Side-chain replacements in a minibinder against a heme-binding protein

The binder covered a surface of the heme-binding protein made of helices, loops and a short stretch of strand. Part of it was nonpolar, with exposed proline, phenylalanine, leucine and valine side chains, while the rest offered charged groups, polar side chains and backbone atoms available for hydrogen bonding. The binder, a helical miniprotein of 94 residues, lay across this surface mainly with its first two helices.

Target sequence: MNANTANTSPKTATVLSLTTDGAIALINAARAAAAEIGIEVTIAVTDAGGHLKAFERADHAPFLTADVAIDKAWTAASFGLPTQTWNGIIQNEAVAPLALRPRMVAVGGGYPVVLNGEVIGGIGISGGNAQQDHDACEVALKQLGFELR

Starting binder sequence: GLSGLSGDDLRRERQAFVNLFVEMFELYQAMRGAGEADNRRHARRMLAEAIRDLPEVDLELIDEARRAVLEFHDDPDLIEEFAALAREVFREVR

This is the structural model for those sequences.
């Protein structure tokens, strides 16, 4: 009795995701990185599901940077790629319509938070140019020992 | 309106707009393949929000922001197109 009971594929999985403390540590590291290069920014950090976990907008960062930072973090967490990488990918005409998706931001400044190959959240920075925002993400992630892609 | 900001705060607000403008251009450039009409509509919305948010924006600042884009990007026709769009939106908002 019976061969049909051999299916052992799990029906559930554990998802590793940032804690509040991890998200705040990223906010602090990113603020320091932005200060070092002289830009005033909004910083957003999401959990593994792309939901906002921590947020900070500098006093002189325009309110549009709030939504941009949040959506950069979401975009990066969703795809597991820096938004700077997406900037290159959407140059392909077959892929370019993806950039019209709500919340998709395909310019630098969003980065997946990665631990042991697993995307556990996203970080987004807006307030500098795209390269400055991207570089600040990398500095913050390296400082906390997260992987760069 | 101009009386509420210190000189240092005004400088920071103007620089924040320049940086945001460069970022908005980079998105406009990236979205070229998505369709001209959709890209322009999205760009106009972002520009309007930015200009409304920063009452210090004037045509001189938009031109400063345009020059900043030229420092980073070698696409003068598209940059002039985006700057023209920004001036149109500025006149509509103000």
């Amino acid at each position: 009795m019976n061969a049909n009971t051999a299916n052992t594929s799990p029906k559930t999985a554990t998802v590793l995701s940032l804690t509040t403390d991890g998200a705040i540590a990223l906010i602090n590291a990113a603020r320091a990185a932005a200060a070092e290069i002289g830009i005033e920014v909004t910083i957003a950090v999401t959990d593994a599901g792309g939901h906002l976990k921590a947020f900070e907008r500098a006093d002189h960062a325009p309110f549009l940077t709030a939504d941009v930072a949040i959506d950069k973090a979401w975009t990066a967490a969703s795809f597991g790629l820096p938004t700077q990488t997406w900037n290159g990918i959407i140059q392909n005409e077959a892929v370019a319509p993806l950039a019209l998706r709500p919340r998709m931001v395909a310019v630098g400044g969003g980065y997946p938070v990665v631990l042991n190959g697993e995307v556990i959240g996203g970080i987004g920075i807006s307030g500098g140019n795209a390269q400055q925002d991207h570089d600040a993400c990398e500095v913050a992630l390296k400082q906390l020992g997260f992987e760069l892609r | 309106g101009l009386s509420g900001l210190s000189g240092d705060d005004l400088r920071r607000e103007r620089q924040a707009f320049v940086n945001l403008f460069v970022e908005m251009f980079e998105l406009y450039q990236a979205m070229r393949g998505a369709g001209e009409a959709d890209n322009r509509r999205h760009a106009r919305r972002m520009l309007a929000e930015a200009i409304r948010d920063l009452p210090e924006v004037d045509l001189e600042l938009i031109d400063e922001a345009r020059r900043a884009v030229l420092e980073f990007h070698d696409d003068p026709d598209l940059i002039e197109e985006f700057a023209a769009l920004a001036r149109e939106v500025f006149r509509e908002v103000r």

All structures and outcomes here were predicted by computer rather than measured, and real binding may differ. Each mutant was made from the best design so far and compared with it, and every replacement was in the binder.

The first mutant carried Leu20→Tyr, and its predicted effect was, in a word, neutral. In the binder's first helix, Leu20 had rested against the target's Pro62 and Leu64, whereas the longer tyrosine lay against Leu64 and Val68. Elsewhere the binder gained packing on the target's Leu100, Ala106 and Val107, but its Glu23 and Glu26 lost hydrogen bonds to the target's Ser126 and Ala130, respectively. The gains and losses may have cancelled, and leucine was kept.

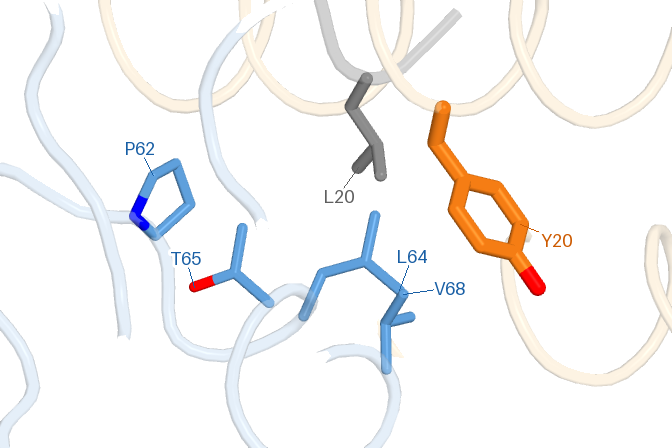
Leu20→Tyr, with the old side chain in gray, the new one in orange and the target's Pro62, Leu64, Thr65 and Val68 in blue. Only one of the repeated predictions is pictured each time, with dashes for its possible hydrogen bonds; a bond that most other predictions lack is treated as absent in the text.

According to the structural model, Asp38→Glu increased binding to the target. This residue in the second helix touched the target's Leu100 both before and after. Glutamate keeps the negative charge but adds a methylene group, which may have offered the leucine more hydrocarbon while holding the carboxylate farther away. This mutant became the best design so far.

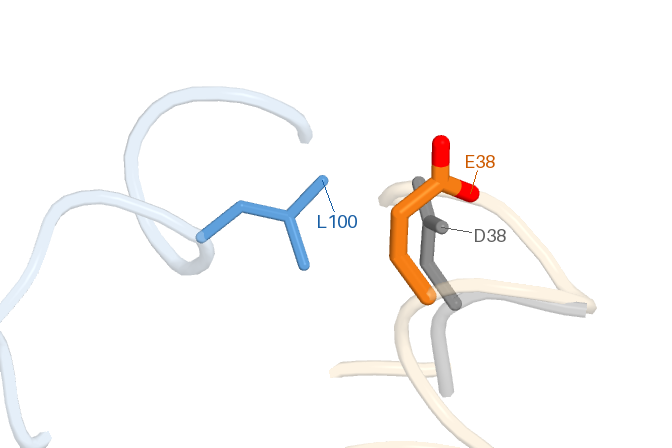
Asp38→Glu beside the target's Leu100.

For Asp53→Leu, predicted affinity was severely compromised. Asp53, in the binder's second helix, had formed a hydrogen bond to the backbone of the target's Phe63, which a leucine side chain cannot do. Losing that polar group was a plausible cause, but the mutant could not be placed reliably on the target, so its contacts were unknown. Aspartate stayed.

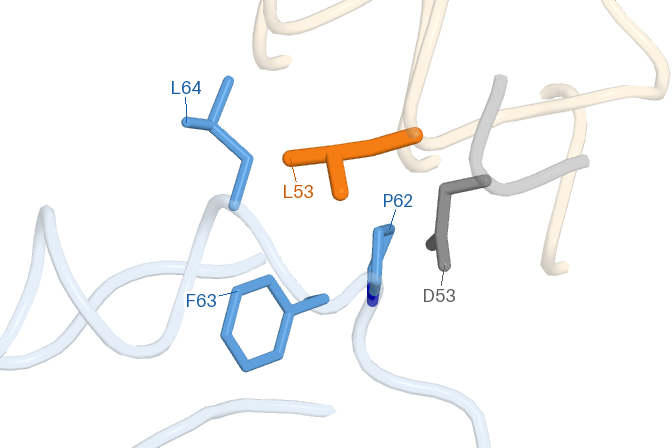
Asp53→Leu with the target's Pro62, Phe63 and Leu64.

With Leu20→Phe, Glu23→Trp and Met46→Ile made together, binding was expected to be far poorer. The binder's Leu20 and Met46 had both leaned on the target's Leu64, and Leu20 on Pro62 as well. Glu23, in the first helix, had formed a salt bridge with the target's Lys72 and a hydrogen bond to its Ser126. No dependable arrangement emerged for the mutant, and it was dropped. A bulky, uncharged tryptophan at such a polar site was a natural suspect, although the three effects could not be separated.

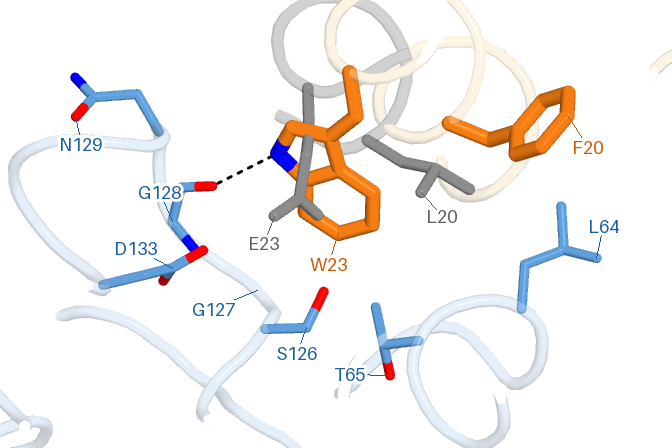
Glu23→Trp and Leu20→Phe among the target's Leu64, Thr65, Ser126, Asn129 and Asp133.

The next mutant combined Glu26→Tyr, Ala34→Asp and Asp74→Met, and the prediction was, in short, far worse. In the first helix, Glu26 had touched the target's Ala130 and hydrogen-bonded to its backbone, while Ala34 had sat against the target's Leu100. The binder's Asp74, in a loop, had no consistent partner. Removing the carboxylate at position 26 or putting a charge beside a leucine could each have hurt, but the modelled complex was too uncertain to tell. None of the three was kept.

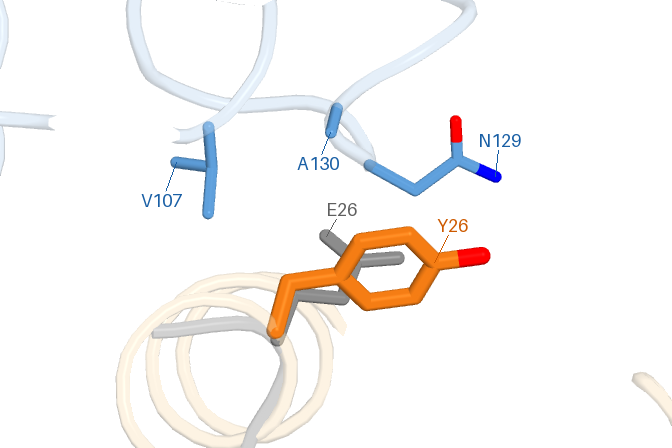
Glu26→Tyr, laid onto the earlier design's pose, with the target's Val107, Asn129 and Ala130.

The model indicated that Glu23→Asp, Met31→Val and Glu38→Lys together greatly decreased binding. Beforehand, the binder's Glu23 had reached the target's Lys72 and Ser126, Met31 had grazed Ala99 and Leu100, and Glu38 had rested on Leu100. The mutant shortened the first two side chains and reversed the charge of the third, and it found no well-defined position on the target. It was discarded without showing which replacement mattered most.

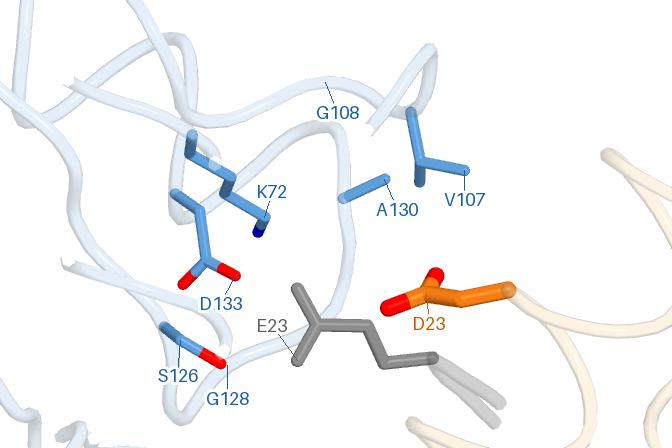
Glu23→Asp with the target's Lys72, Val107, Ser126 and Asp133.

Asp53→Tyr fell among the mutants with compromised predicted affinity. The aspartate's hydrogen bond to the backbone of the target's Phe63 gave way to packing of the tyrosine against Pro62 and Phe63, and the binder's Glu26 gained a contact with the target's Asn129. Aromatic rings often pair well with proline and phenylalanine, but here that apparently did not make up for losing a small hydrogen-bond acceptor. Aspartate was again retained.

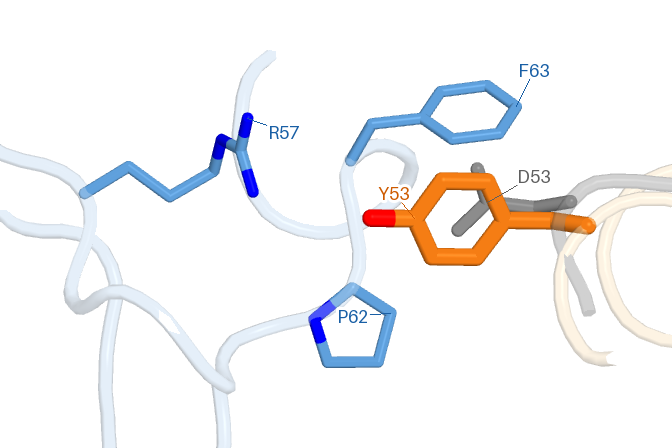
Asp53→Tyr near the target's Arg57, Pro62 and Phe63.

When Ala16→Tyr, Glu38→Phe and Glu49→Asp were combined, binding was predicted to be much poorer. Ala16, in the first helix, had fitted against the target's Pro62, while in the second helix Glu38 had met the target's Leu100 and Glu49 had brushed its Leu64. A site that fits alanine may have no room for tyrosine. That remained a guess, because two other residues changed and the mutant's placement was unreliable. The set was not carried forward.

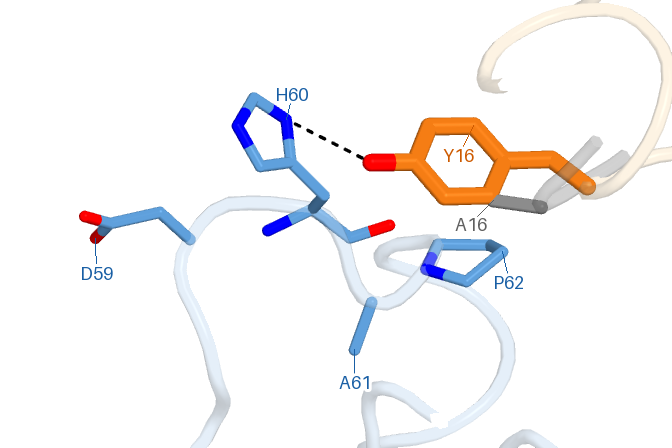
Ala16→Tyr alongside the target's Asp59, His60, Ala61 and Pro62.

For Gly33→Phe, the computed verdict in one word was better. The glycine, late in the first helix, had only skimmed the target's Ala96, whereas the phenylalanine lay against the target's Gln91 and Glu93. Both are polar at their tips but have methylene groups on which a ring can rest, so the gain probably came from covering surface that glycine could not reach. The hydrogen bond from the binder's Asp53 to the target's Phe63 was absent from this structure, yet the mutant became the best design so far.

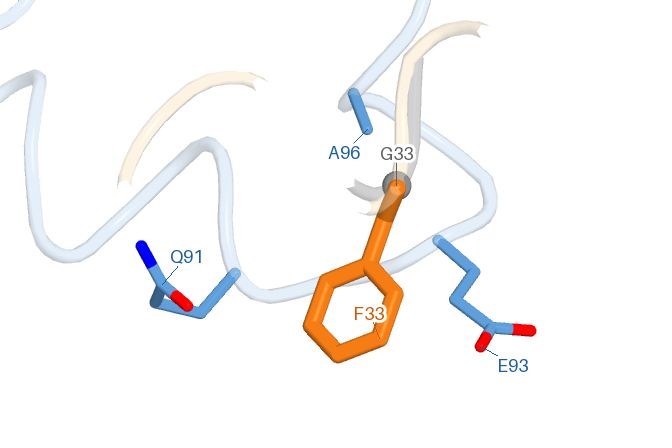
Gly33→Phe with the target's Gln91, Glu93 and Ala96.

According to the model, Leu27→Ile strengthened binding. Both side chains reached from the first helix to the target's Val107, so the local contact alone did not explain the gain. Farther off, the binder's Asp53 recovered its hydrogen bond and its Glu13 formed one with the target's His60. Meanwhile the binder's Val22 left the target's Asn129, and its Glu49 came near the target's Asp67, a like charge. Isoleucine branches closer to the backbone and may have subtly reseated the helix. The replacement was kept.

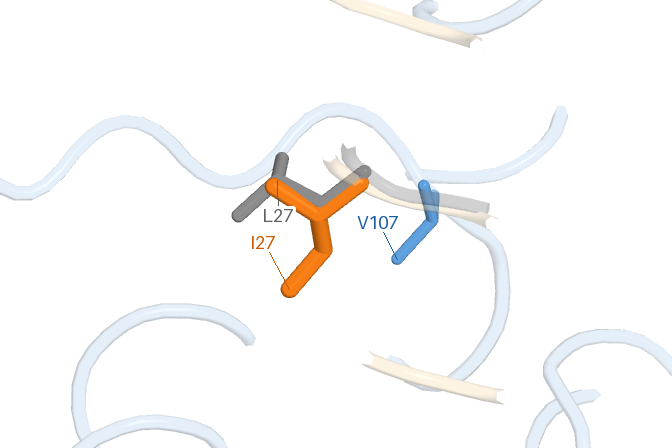
Leu27→Ile beside the target's Val107.

With Glu26→Ser, modelled affinity was heavily compromised. The glutamate had lain along the target's Asn129 and Ala130 and hydrogen-bonded to the Ala130 backbone, while serine touched Val107 instead. The binder also lost packing by Asp9, Glu23 and Met46 on the target's His60, Ser126 and Leu64, respectively. Serine can form hydrogen bonds, but it was probably too short to make this one, and the wider interface seemed to loosen. Glutamate stayed.

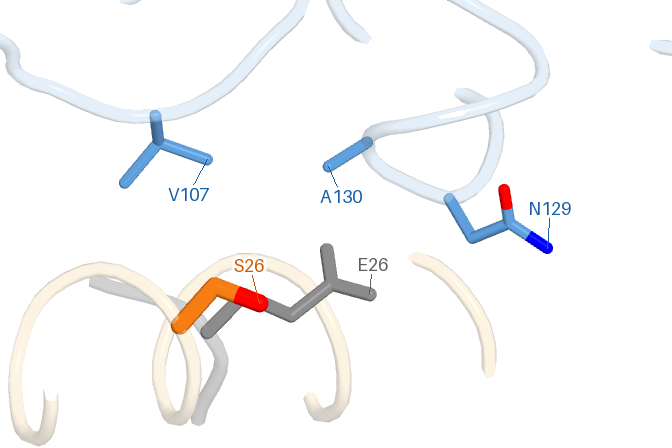
Glu26→Ser with the target's Val107, Asn129 and Ala130.

With Phe72→Tyr in place, binding was expected to be comparable. This residue in the third helix made only glancing contact with the target's Asn129 in either form, so the added hydroxyl apparently had little to do. The binder's Val22 regained its contact with Asn129 to no evident benefit, and phenylalanine was retained.

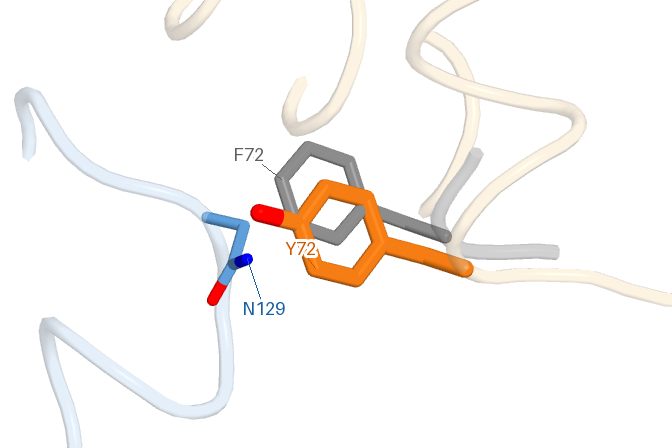
Phe72→Tyr near the target's Asn129.

Another mutant joined Asp9→Ser, Glu13→Arg and Ala30→Ser, and one word summed up the prediction: better. All three lay in the first helix. Asp9 and Glu13 had pressed against the target's His60, Glu13 with a hydrogen bond, but their successors scarcely reached it. Position 30 stayed in faint contact with the target's Asn87, Ile90, Ala106 and Val107 and no longer grazed Gln91. The binder's Glu23 gained a hydrogen bond to the backbone of the target's Gly127, which may have helped, although no single replacement could be credited. All three passed into the best design so far.

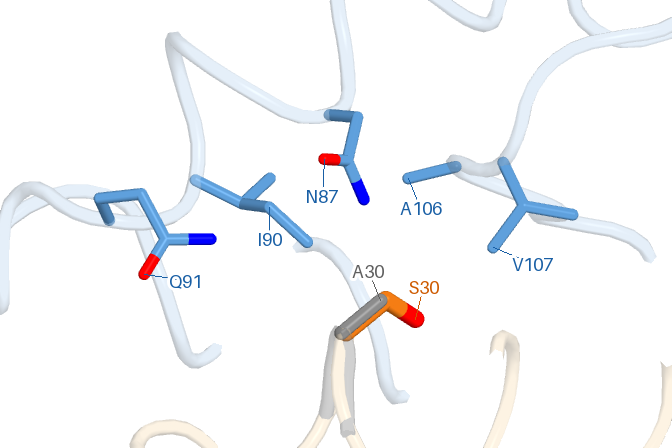
Ala30→Ser among the target's Asn87, Ile90, Gln91, Ala106 and Val107.

Made on its own, Glu23→Asp sharply decreased binding in the model. The glutamate had paired with the target's Lys72 and hydrogen-bonded to Ser126 and the Gly127 backbone, despite the nearby negative charge of the target's Asp133. With aspartate, no trustworthy complex was obtained. Since the charge was unchanged, the likely problem was reach, as a side chain shorter by one methylene might not meet those partners together. The mutant was set aside.

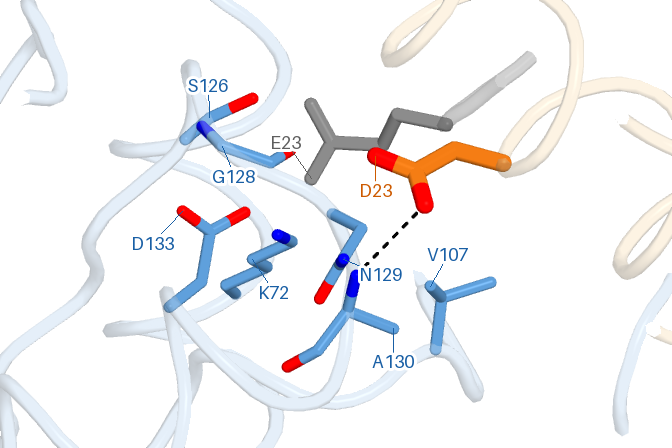
Glu23→Asp with the target's Lys72, Ser126, Gly128 and Asp133.

For Ser9→Gln, predicted affinity was essentially unaltered. The longer glutamine restored packing against the target's His60, which serine had hardly touched. The lack of a gain suggested that this contact at the end of the interface counted for little, and serine remained.

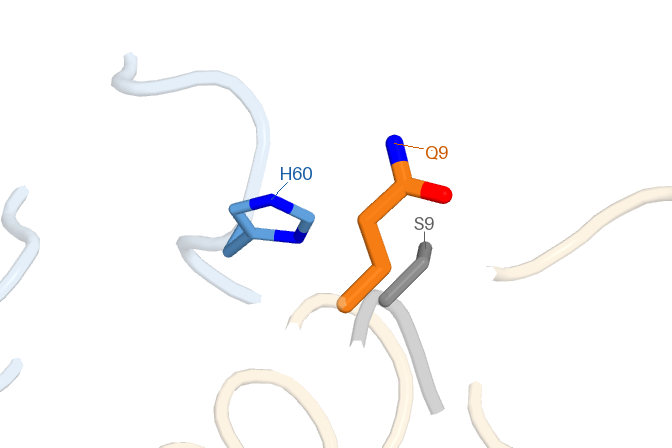
Ser9→Gln beside the target's His60.

Once Asp53→Arg was made, binding was expected to be poorer. Arginine still rested against the target's Phe63 but lacked the hydrogen bond to its backbone. The binder also lost the bond from Glu23 to the target's Gly127 and the contact of Met46 with the target's Leu64, although its Glu49 was no longer close to the target's Asp67. As with leucine and tyrosine, a larger side chain without a carboxylate seemed to suit this site less well, and aspartate was kept.

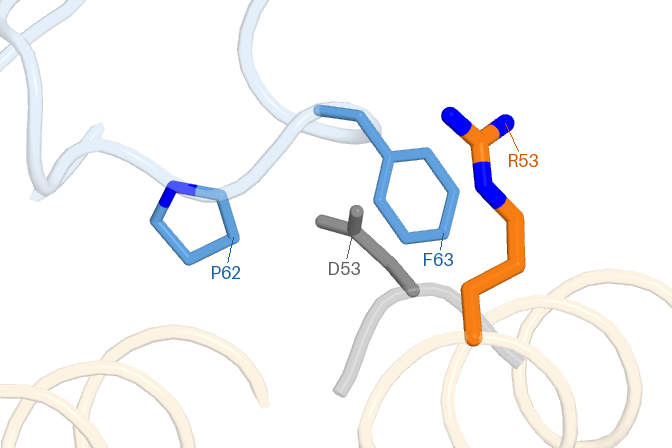
Asp53→Arg with the target's Pro62 and Phe63.

The best design overall carried Asp9→Ser, Glu13→Arg, Leu27→Ile, Ala30→Ser, Gly33→Phe and Asp38→Glu. It was predicted to bind far better than the starting design, and its interface was modelled with confidence.

Final binder sequence: GLSGLSGDSLRRRRQAFVNLFVEMFEIYQSMRFAGEAENRRHARRMLAEAIRDLPEVDLELIDEARRAVLEFHDDPDLIEEFAALAREVFREVR

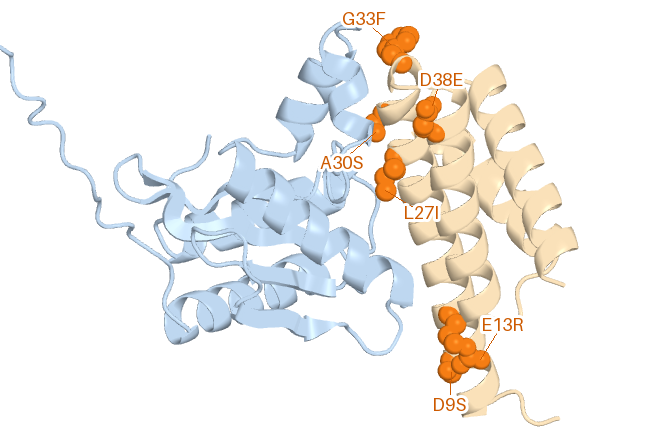
The whole final complex, with the target in pale blue, the binder in pale orange and the side chains that differ from the start as orange spheres.

Taken together, the predictions favored a binder with acidic side chains of particular lengths at three positions. These were glutamate at 23 for the target's Lys72, Ser126 and Gly127, glutamate at 26 for the backbone of Ala130, and aspartate at 53 beside the backbone of Phe63. In the final complex the binder's Arg12 also formed a salt bridge with the target's Glu40, and its Arg32 a hydrogen bond to Gln91, though neither arginine was varied.

Around these polar contacts, the predictions favored close packing. The binder's Ala16 and Leu20 covered the target's Pro62, its Leu20, Met24, Met46 and Glu49 gathered around Leu64, and its Ala34 met Leu100. The gains traceable to single replacements came from a branched isoleucine at 27 against the target's Val107, an aromatic ring at 33 against Gln91, and the longer acid at 38 against Leu100. Ser9, Arg13 and Ser30 were favored only as a group, while tyrosine at 20 or 72 and glutamine at 9 made little difference.

The predictions argued against shortening the binder's Glu23 or Glu26, and against trading its Asp53 for a hydrophobic, aromatic or basic residue. Bulk at 16 or 23, a charge at 34, and lysine or phenylalanine at 38 called for caution on weaker evidence, since each appeared only alongside other replacements.